The target is the addiction module toxin RelE from Acidobacteriota.

Target sequence: MEIVWSPLARARLREIRAYIALDDPEAAERLATRLVAMVEALRLHPYLGRAGTEPGVRELVIGGTPYIVLYRVRGKRVTILTLQHGAQRKEP

Starting antibody Fv, heavy chain (H:) then light chain (L:), each numbered sequentially from its first residue: VH: QVQLVQSGAEVKKPGASVKVSCKASGYTLTSLAIHWVRQAPGQGLEWIGEFLRGFDYTNYNEKFKSKATMTVDTSTNTAYMELSSLRSEDTAVYYCASPSYSLGSPAFAYWGQGTLVTVSS VL: DIQMTQSPSSLSASVGDRVTITCSASSSEGVVYWYQQKPGKAPKLLIYDDDTLASGVPSRFSGSGSGTDYTFTISSLQPEDIATYYCQQLDDDIRTFGQGTKVEIK

Folding the sequences together gives this model.
């Protein structure tokens, strides 16, 4: 399985790390490490995330955090589409 | 090396239950899913489901959702599958299987030797 | 229902022959794996992710295909290749095996 990070997902990860690091640089690194490790688990378990609201989009909840990875599986490729804060899903 | 070693053959009567074990060595079942596959005599392979203990992730083939219950005991590094309300059609060899980190793929790189479950009146 | 239609169900060939087995999927969005099963033994992975040869598998084995149609080939059949071969598709969160192809030597 191939993991491909979209430009948007990379930018979102940088933004999230930078925001947390203003107050707690070690917490920012722990989050980034956990998120990358959970995304790497998709190589062996591509359907680990739940089906999302959009067709073909799946959601991987990063346990112990409010963050959600939105991704798509097509053949042997997993594309990381974006990162989302769980509370933002409820607001139009 | 990595091995999946299953429990021995079982003979059961209709209506009984059976619990098949699959002990892993060479890796830990918390981070890799264990899959169960059955093969009735003279027949092909049929995927039953998967369980991934570390993510509390369970996924059953709909056909087996009311028949099979999968668990993992992390203290003994052993997976279990319990089959309930056995019928003669449940007579089969049952395999456990797992992906491998070295492949980086969901393919079943490791297989147990199989457990024959015979259901006869 | 996701289905994998594997053909032929059996074949008989001579040592050195080219052997071809096909699988057709009901869905074009999945990925395919190929397994070998010898009598009384567990299946063994040969090909993963459509066309990638597993470690230690002889190069006479190959996989190809796209969309719904997949092909498994033994370029020169050997006596030790007597076995039943299965395709498996992973599509969405469902795994589906083909019916199997029994390969025998004439």
């Amino acid at each position: 399985m191939e993991i491909v990070w979209s430009p948007l997902a990379r930018a979102r990860l940088r933004e999230i790390r930078a925001y947390i690091a203003l107050d707690d640089p070690e917490a920012a690194e722990r989050l980034a490490t956990r998120l990358v490790a959970m995304v790497e688990a998709l190589r062996l378990h591509p359907y680990l995330g739940r089906a999302g609201t959009e067709p073909g989009v799946r959601e991987l909840v990063i346990g112990g955090t409010p963050y959600i990875v939105l991704y798509r599986v097509r053949g042997k490729r997993v594309t990381i589409l974006t990162l989302q804060h769980g509370a933002q899903r409820k607001e139009p | 090396q990595v091995q999946l070693v299953q429990s021995g053959a079982e003979v059961k009567k209709p209506g009984a239950s059976v619990k098949v074990s699959c002990k892993a060595s060479g890796y830990t079942l918390t981070s890799l899913a264990i899959h169960w596959v059955r093969q009735a005599p003279g027949q092909g392979l049929e995927w039953i489901g998967e369980f991934l203990r570390g993510f509390d992730y369970t996924n059953y083939n709909e056909k087996f959702k009311s028949k099979a219950t999968m668990t993992v005991d992390t203290s003994t590094n052993t997976a279990y599958m319990e089959l309930s309300s056995l019928r003669s059609e449940d007579t089969a060899v049952y395999y456990c299987a797992s992906p491998s980190y070295s492949l980086g793929s969901p393919a079943f790189a490791y297989w147990g030797q199989g457990t024959l479950v015979t259901v006869s009146s | 229902d996701i289905q994998m239609t594997q053909s032929p169900s059996s074949l008989s060939a001579s040592v050195g022959d080219r052997v071809t087995i096909t699988c057709s999927a009901s869905s074009s969005e999945g990925v395919v794996y190929w397994y070998q099963q010898k009598p009384g033994k567990a299946p063994k992975l040969l090909i993963y992710d459509d066309d990638t040869l597993a470690s230690g598998v002889p190069s006479r084995f190959s996989g190809s295909g796209s969309g719904t149609d997949y092909t498994f080939t033994i370029s020169s059949l050997q006596p030790e290749d007597i076995a039943t071969y299965y395709c498996q598709q992973l599509d969405d969160d469902i795994r589906t095996f083909g019916q199997g192809t029994k390969v025998e030597i004439k």

All the structures described here, and every verdict on binding, were computed by a structure prediction model; none was measured at the bench.

## Round 1: H:F55I and L:E29W

Two swaps were made together. In CDR-H2, H:Phe55 had rested its aromatic ring against the target's Met38 and Leu48, and H:F55I replaced it with a smaller, branched aliphatic side chain. In CDR-L1, H-bonding between the backbones of L:Glu29 and the target's Gly75 tied the loop down, and L:E29W exchanged an acid for a large aromatic. The pair ranked worse than the starting design, which therefore stayed as the template. H:Ile55 kept Leu48 but lost Met38, while L:Trp29 held the backbone bond and added contact with the target's Arg74. The smaller reach of isoleucine may have contributed, but the round cannot separate the two swaps.

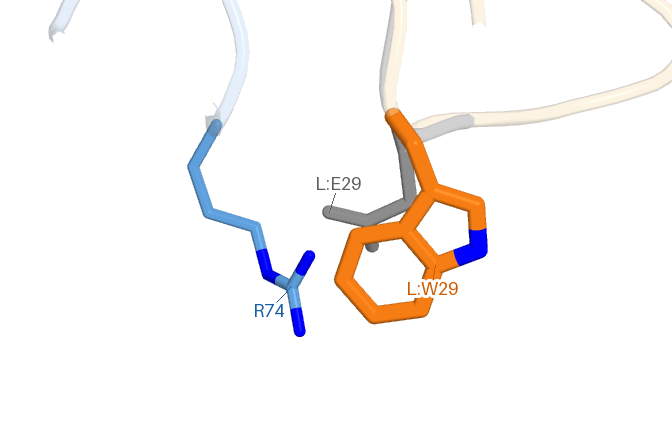
L:E29W in close-up with the target's Arg74, the old side chain in gray, the new one in orange and the target in blue. Each close-up shows one of several predicted models, with close polar atoms joined by dashes; some don't hold up in repeat predictions, and the text doesn't count them.

## Round 2: H:P106Q

H:Pro106, in CDR-H3, sat against three target residues: Met1, Leu44 and Pro46. The swap to glutamine put a longer, polar side chain in place of a compact, nonpolar one. It was a far poorer predicted binder, and the template did not change. The model could not place H:Gln106 against the target with any confidence. A likely reason is that an uncharged polar group is a weak match for a largely nonpolar patch.

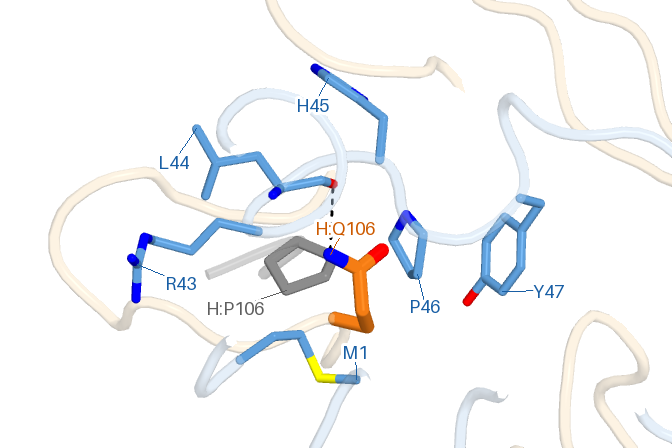
H:P106Q in close-up with the target's Met1, Arg43, Leu44, His45, Pro46 and Tyr47.

## Round 3: L:V31L

In CDR-L1, L:Val31 packed against the target's Gly75 and Lys76. Leucine is also nonpolar, but larger. This swap is predicted to diminish binding, so the template was kept. L:Leu31 still touched Gly75 but exchanged Lys76 for Met1, and the nearby backbone H-bond between L:Glu29 and Gly75 disappeared. Perhaps the extra bulk unsettled a closely fitted loop.

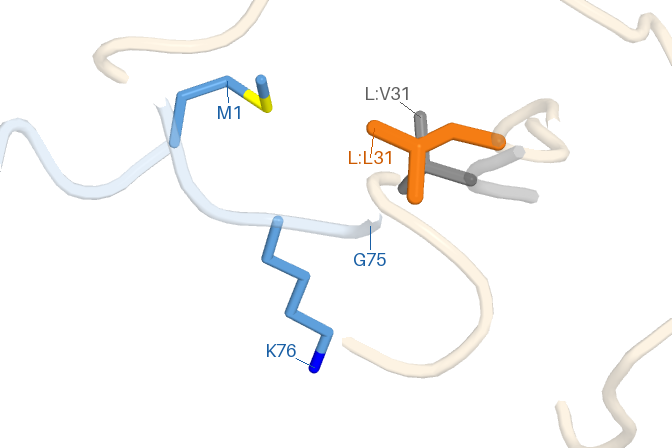
L:V31L in close-up with the target's Met1, Gly75 and Lys76.

## Round 4: L:D92Y

L:Asp92, in CDR-L3, did two jobs: its backbone H-bonded to the target's Tyr47, and its negatively charged side chain formed a salt bridge with the target's Arg58. Tyrosine brought an aromatic ring with no such charge. The variant ranked worse, and the template stood. The backbone bond survived, and L:Tyr92 packed on Tyr47 and H-bonded to Arg58, yet these did not make up the difference. The probable cost was the lost charge pairing with arginine.

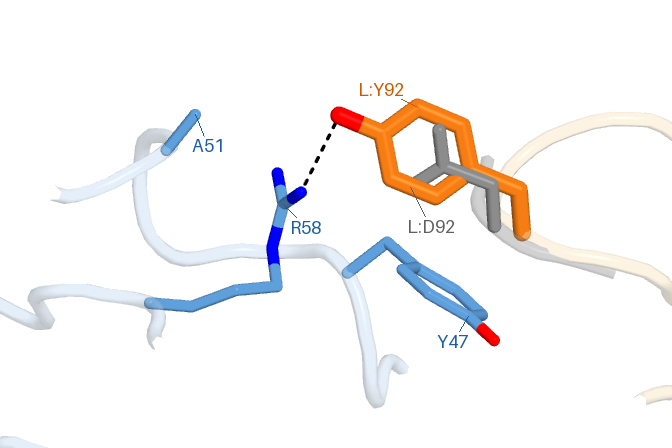
L:D92Y in close-up with the target's Tyr47, Ala51 and Arg58.

## Round 5: H:L32V

H:Leu32, in CDR-H1, packed on the target's Leu44. Valine keeps the nonpolar character in a slightly smaller side chain. The swap is predicted to boost binding, and H:Val32 was carried forward into a new template. The contact with Leu44 remained, while elsewhere H:Tyr101 picked up the target's Ala41 and H:Pro106 picked up Arg43. Trimming the side chain may have let the neighboring loops settle closer, though the contacts only suggest this.

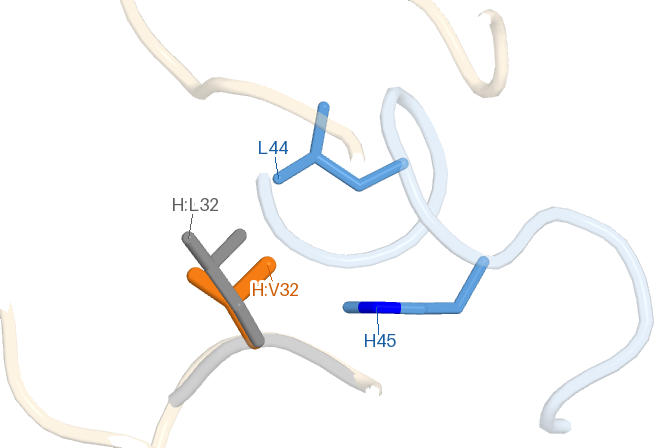
H:L32V in close-up with the target's Leu44 and His45.

## Round 6: H:L52F

H:Leu52, in CDR-H2, packed on the target's His45. Phenylalanine offered a bulkier, aromatic surface. It is expected to reduce affinity, and the template was unchanged. H:Phe52 kept His45 and gained Leu48, but its surroundings shifted: H:Phe55 gave up Met38 for Ala41 and Leu60, and H:Tyr101 exchanged Ala41 for Glu40. More contacts did not mean a better rank here; the larger ring may simply suit this spot poorly.

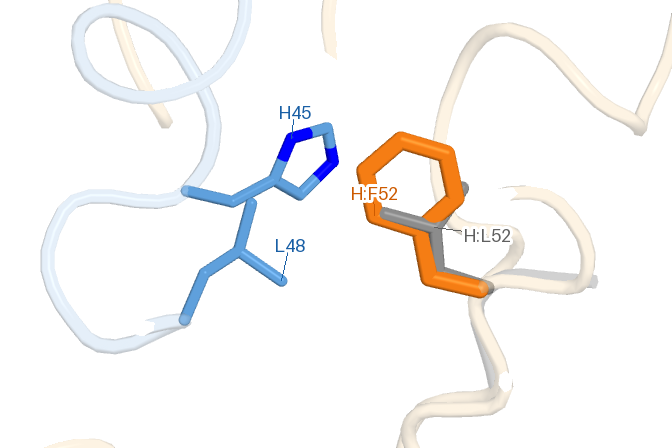
H:L52F in close-up with the target's His45 and Leu48.

## Round 7: H:Y57H

H:Tyr57, also in CDR-H2, packed on the target's Leu48. Histidine is a smaller and more polar ring. Predicted binding was about level with the template, which was retained. H:His57 still packed on Leu48, so it seems either ring can supply this contact.

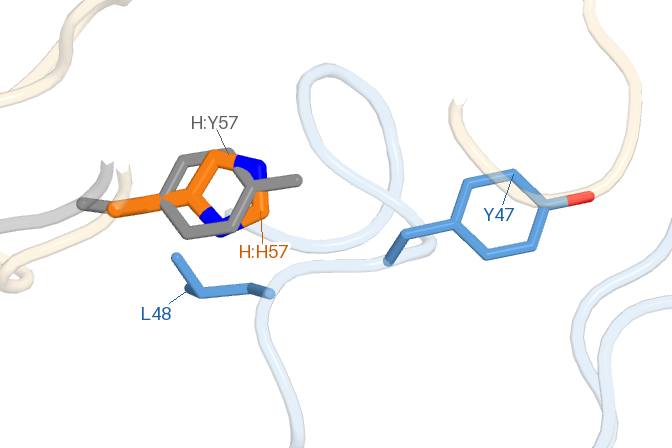
H:Y57H in close-up with the target's Tyr47 and Leu48.

## Round 8: L:D91Y and L:D93S

This round changed both neighbors of L:Asp92 in CDR-L3. L:Asp91 had only grazed the target's Tyr47, whereas L:Asp93 packed on it. Tyrosine and serine took their places, removing two negative charges. Together they made a better predicted binder, and both entered the template. The listed contacts hardly moved: L:Tyr91 still only grazed Tyr47, and L:Ser93 still packed on it. The contacts therefore do not explain the gain, nor can it be assigned to one swap.

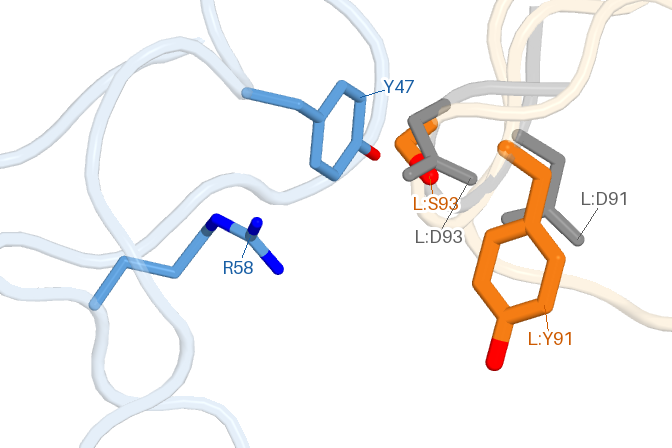
L:D91Y and L:D93S in close-up with the target's Tyr47 and Arg58.

## Round 9: H:L52F

The CDR-H2 swap of round 6 was tried again, now on a template carrying the two light-chain changes. H:Leu52 was still packed on the target's His45. Once more the phenylalanine ranked worse, and the template held. H:Phe52 again touched both His45 and Leu48, and H:Val32 gained His45. No contact was lost this time, so disturbed neighbors cannot be the whole story; a poor fit for the bulkier ring remains a plausible reading.

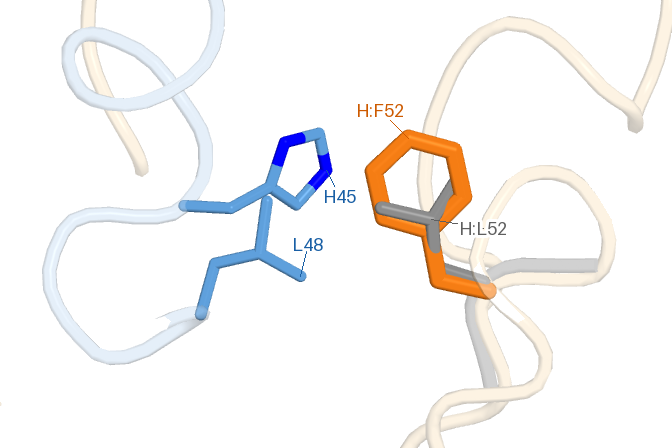
H:L52F, on the later template, in close-up with the target's His45 and Leu48.

## Round 10: H:Y101H

In CDR-H3, H:Tyr101 packed on the target's Ala41 and Leu44, both on a helix. Histidine is smaller and more polar. The swap is expected to enhance affinity, and H:His101 joined the template. It kept Leu44 but let go of Ala41, so the contact list alone does not account for the improvement. One possibility is that the smaller ring sits more comfortably against the helix.

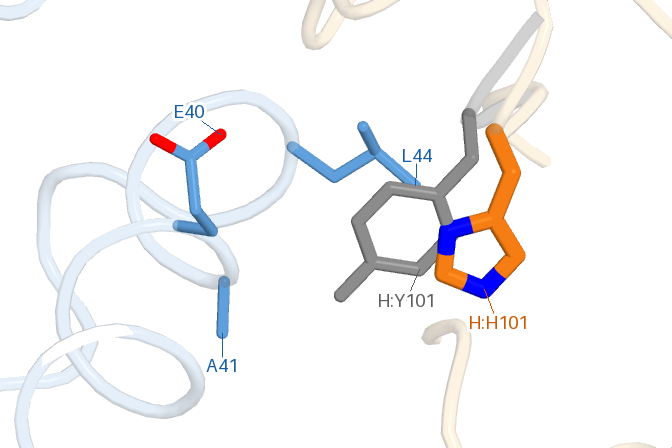
H:Y101H in close-up with the target's Glu40, Ala41 and Leu44.

## Round 11: H:F55H and L:S93G

H:Phe55 packed on the target's Met38 and Leu48, and L:Ser93 on its Tyr47. Histidine replaced the first, and glycine, which has no side chain beyond a hydrogen, replaced the second. The pair ranked about even with the template, and neither swap was adopted. H:His55 kept Leu48 but lost Met38, and L:Gly93 was left with only a marginal touch on Tyr47. Either these contacts matter little, or one swap offset the other; the paired test cannot say.

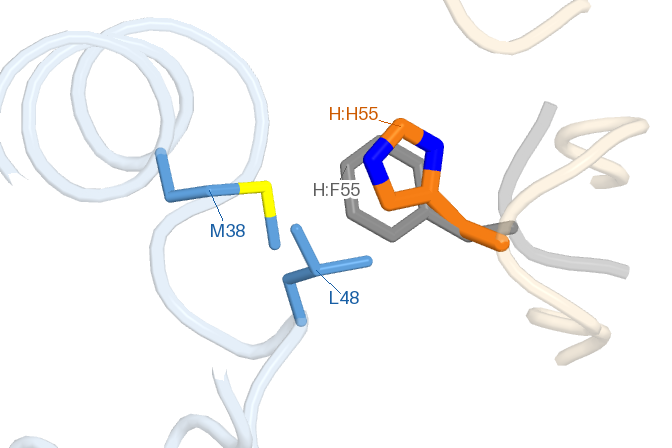
H:F55H in close-up with the target's Met38 and Leu48.

## Round 12: L:V31P

L:Val31 was again the position changed, still packed on the target's Gly75 and Lys76. Proline is nonpolar too, but its ring restricts the backbone. The result was a poorer predicted binder, and the template stayed put. L:Pro31 touched the same two residues, so the contacts do not show what went wrong. Proline's rigidity may be a poor match for this loop.

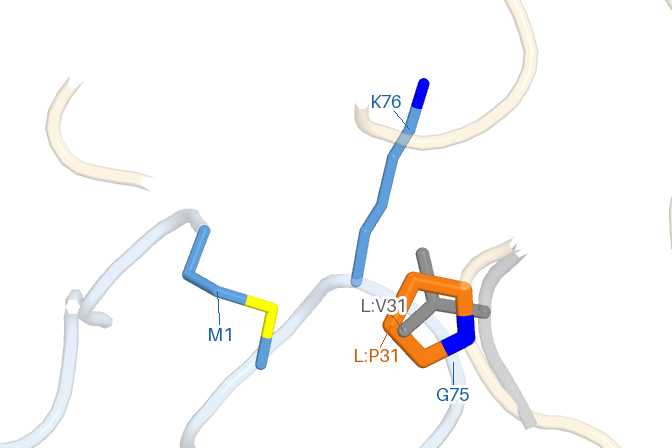
L:V31P in close-up with the target's Met1, Gly75 and Lys76.

## Round 13: H:L52I

At H:Leu52, packed on the target's His45, isoleucine now stood in: the same size and equally nonpolar, but branched differently. Predicted binding was essentially unchanged, and the template kept its leucine. H:Ile52 packed on His45 as before, which fits the close similarity of the two side chains.

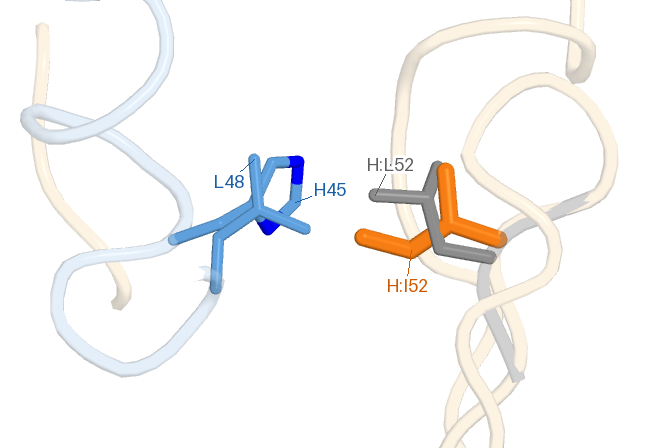
H:L52I in close-up with the target's His45 and Leu48.

## Round 14: L:D92W

L:Asp92 still paired its charge with the target's Arg58 and its backbone with Tyr47. Tryptophan replaced the acid with a large, uncharged aromatic. The variant is predicted to diminish binding severely, and the template was not altered. The backbone bond to Tyr47 persisted, but the Arg58 contact vanished, and nearby L:Leu90 lost the target's Pro46. As with tyrosine in round 4, losing the negative charge opposite arginine is a likely cause.

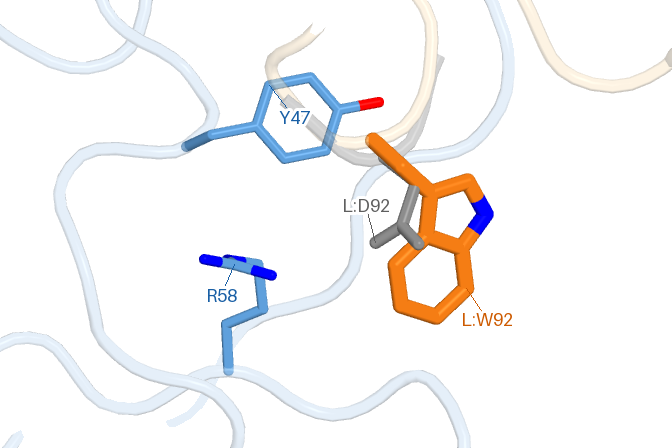
L:D92W in close-up with the target's Tyr47 and Arg58.

## Round 15: L:D50N

L:Asp50, in CDR-L2, made only a marginal touch on the target's Lys76. Asparagine is nearly the same size but neutral. It ranked about the same, and the template was left as it stood. L:Asn50 had no steady contact with the target. Since the original touch was so slight, there was probably little to lose.

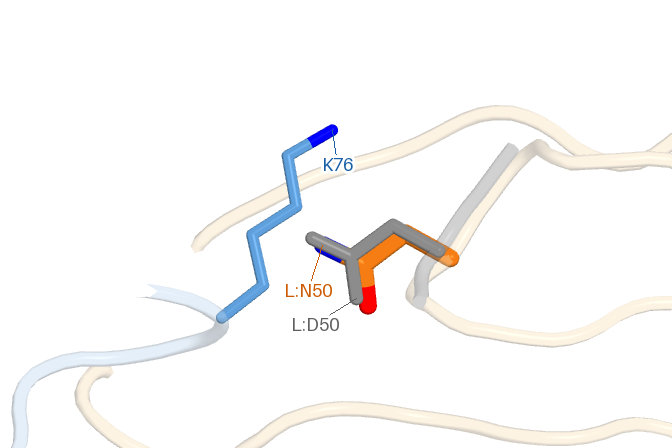
L:D50N in close-up with the target's Lys76.

## The best design and its lessons

The best design carries H:L32V, L:D91Y, L:D93S and H:Y101H, and it is a far better predicted binder than the starting antibody.

Final design, heavy chain then light chain: VH: QVQLVQSGAEVKKPGASVKVSCKASGYTLTSVAIHWVRQAPGQGLEWIGEFLRGFDYTNYNEKFKSKATMTVDTSTNTAYMELSSLRSEDTAVYYCASPSHSLGSPAFAYWGQGTLVTVSS VL: DIQMTQSPSSLSASVGDRVTITCSASSSEGVVYWYQQKPGKAPKLLIYDDDTLASGVPSRFSGSGSGTDYTFTISSLQPEDIATYYCQQLYDSIRTFGQGTKVEIK

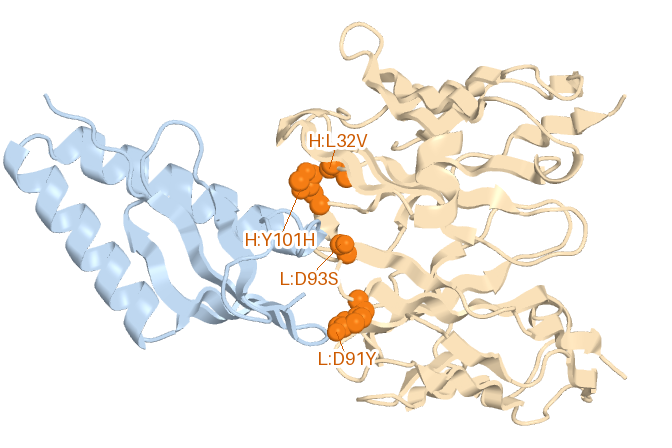
The whole final complex, with the target in pale blue, the binder in pale orange and the side chains that differ from the start as orange spheres.

For this target, the predictions favor a compact, nonpolar heavy-chain surface over Leu44 and the loop that follows it. H:Pro106 is central, touching Met1, Arg43, Leu44 and Pro46, and polar glutamine there was strongly disfavored. At H:32, valine was preferred to leucine. At H:52, leucine and isoleucine were equivalent, while phenylalanine fared worse on two templates. At H:101, histidine was preferred to tyrosine. H:57 accepted either tyrosine or histidine against Leu48. H:55 is less settled, because both of its swaps were tested alongside others.

On the light chain, the clearest need is a negative charge at L:92 facing the target's Arg58: both aromatic replacements ranked worse, tryptophan by a wide margin. L:Asp51 forms a salt bridge with Lys76, and the side chain of L:Asp49 H-bonds to the backbone of Met1; neither was varied, so keeping them is the cautious choice. Acids are not needed everywhere, though. Replacing those at L:91 and L:93 together helped, and neutralizing L:50 made no difference. L:31 favored valine over both leucine and proline.

What the predictions advise against, then, is polarity at H:106, extra bulk at H:52 and the loss of charge at L:92. They also warn against simply counting contacts, since several swaps kept or gained them and still ranked worse.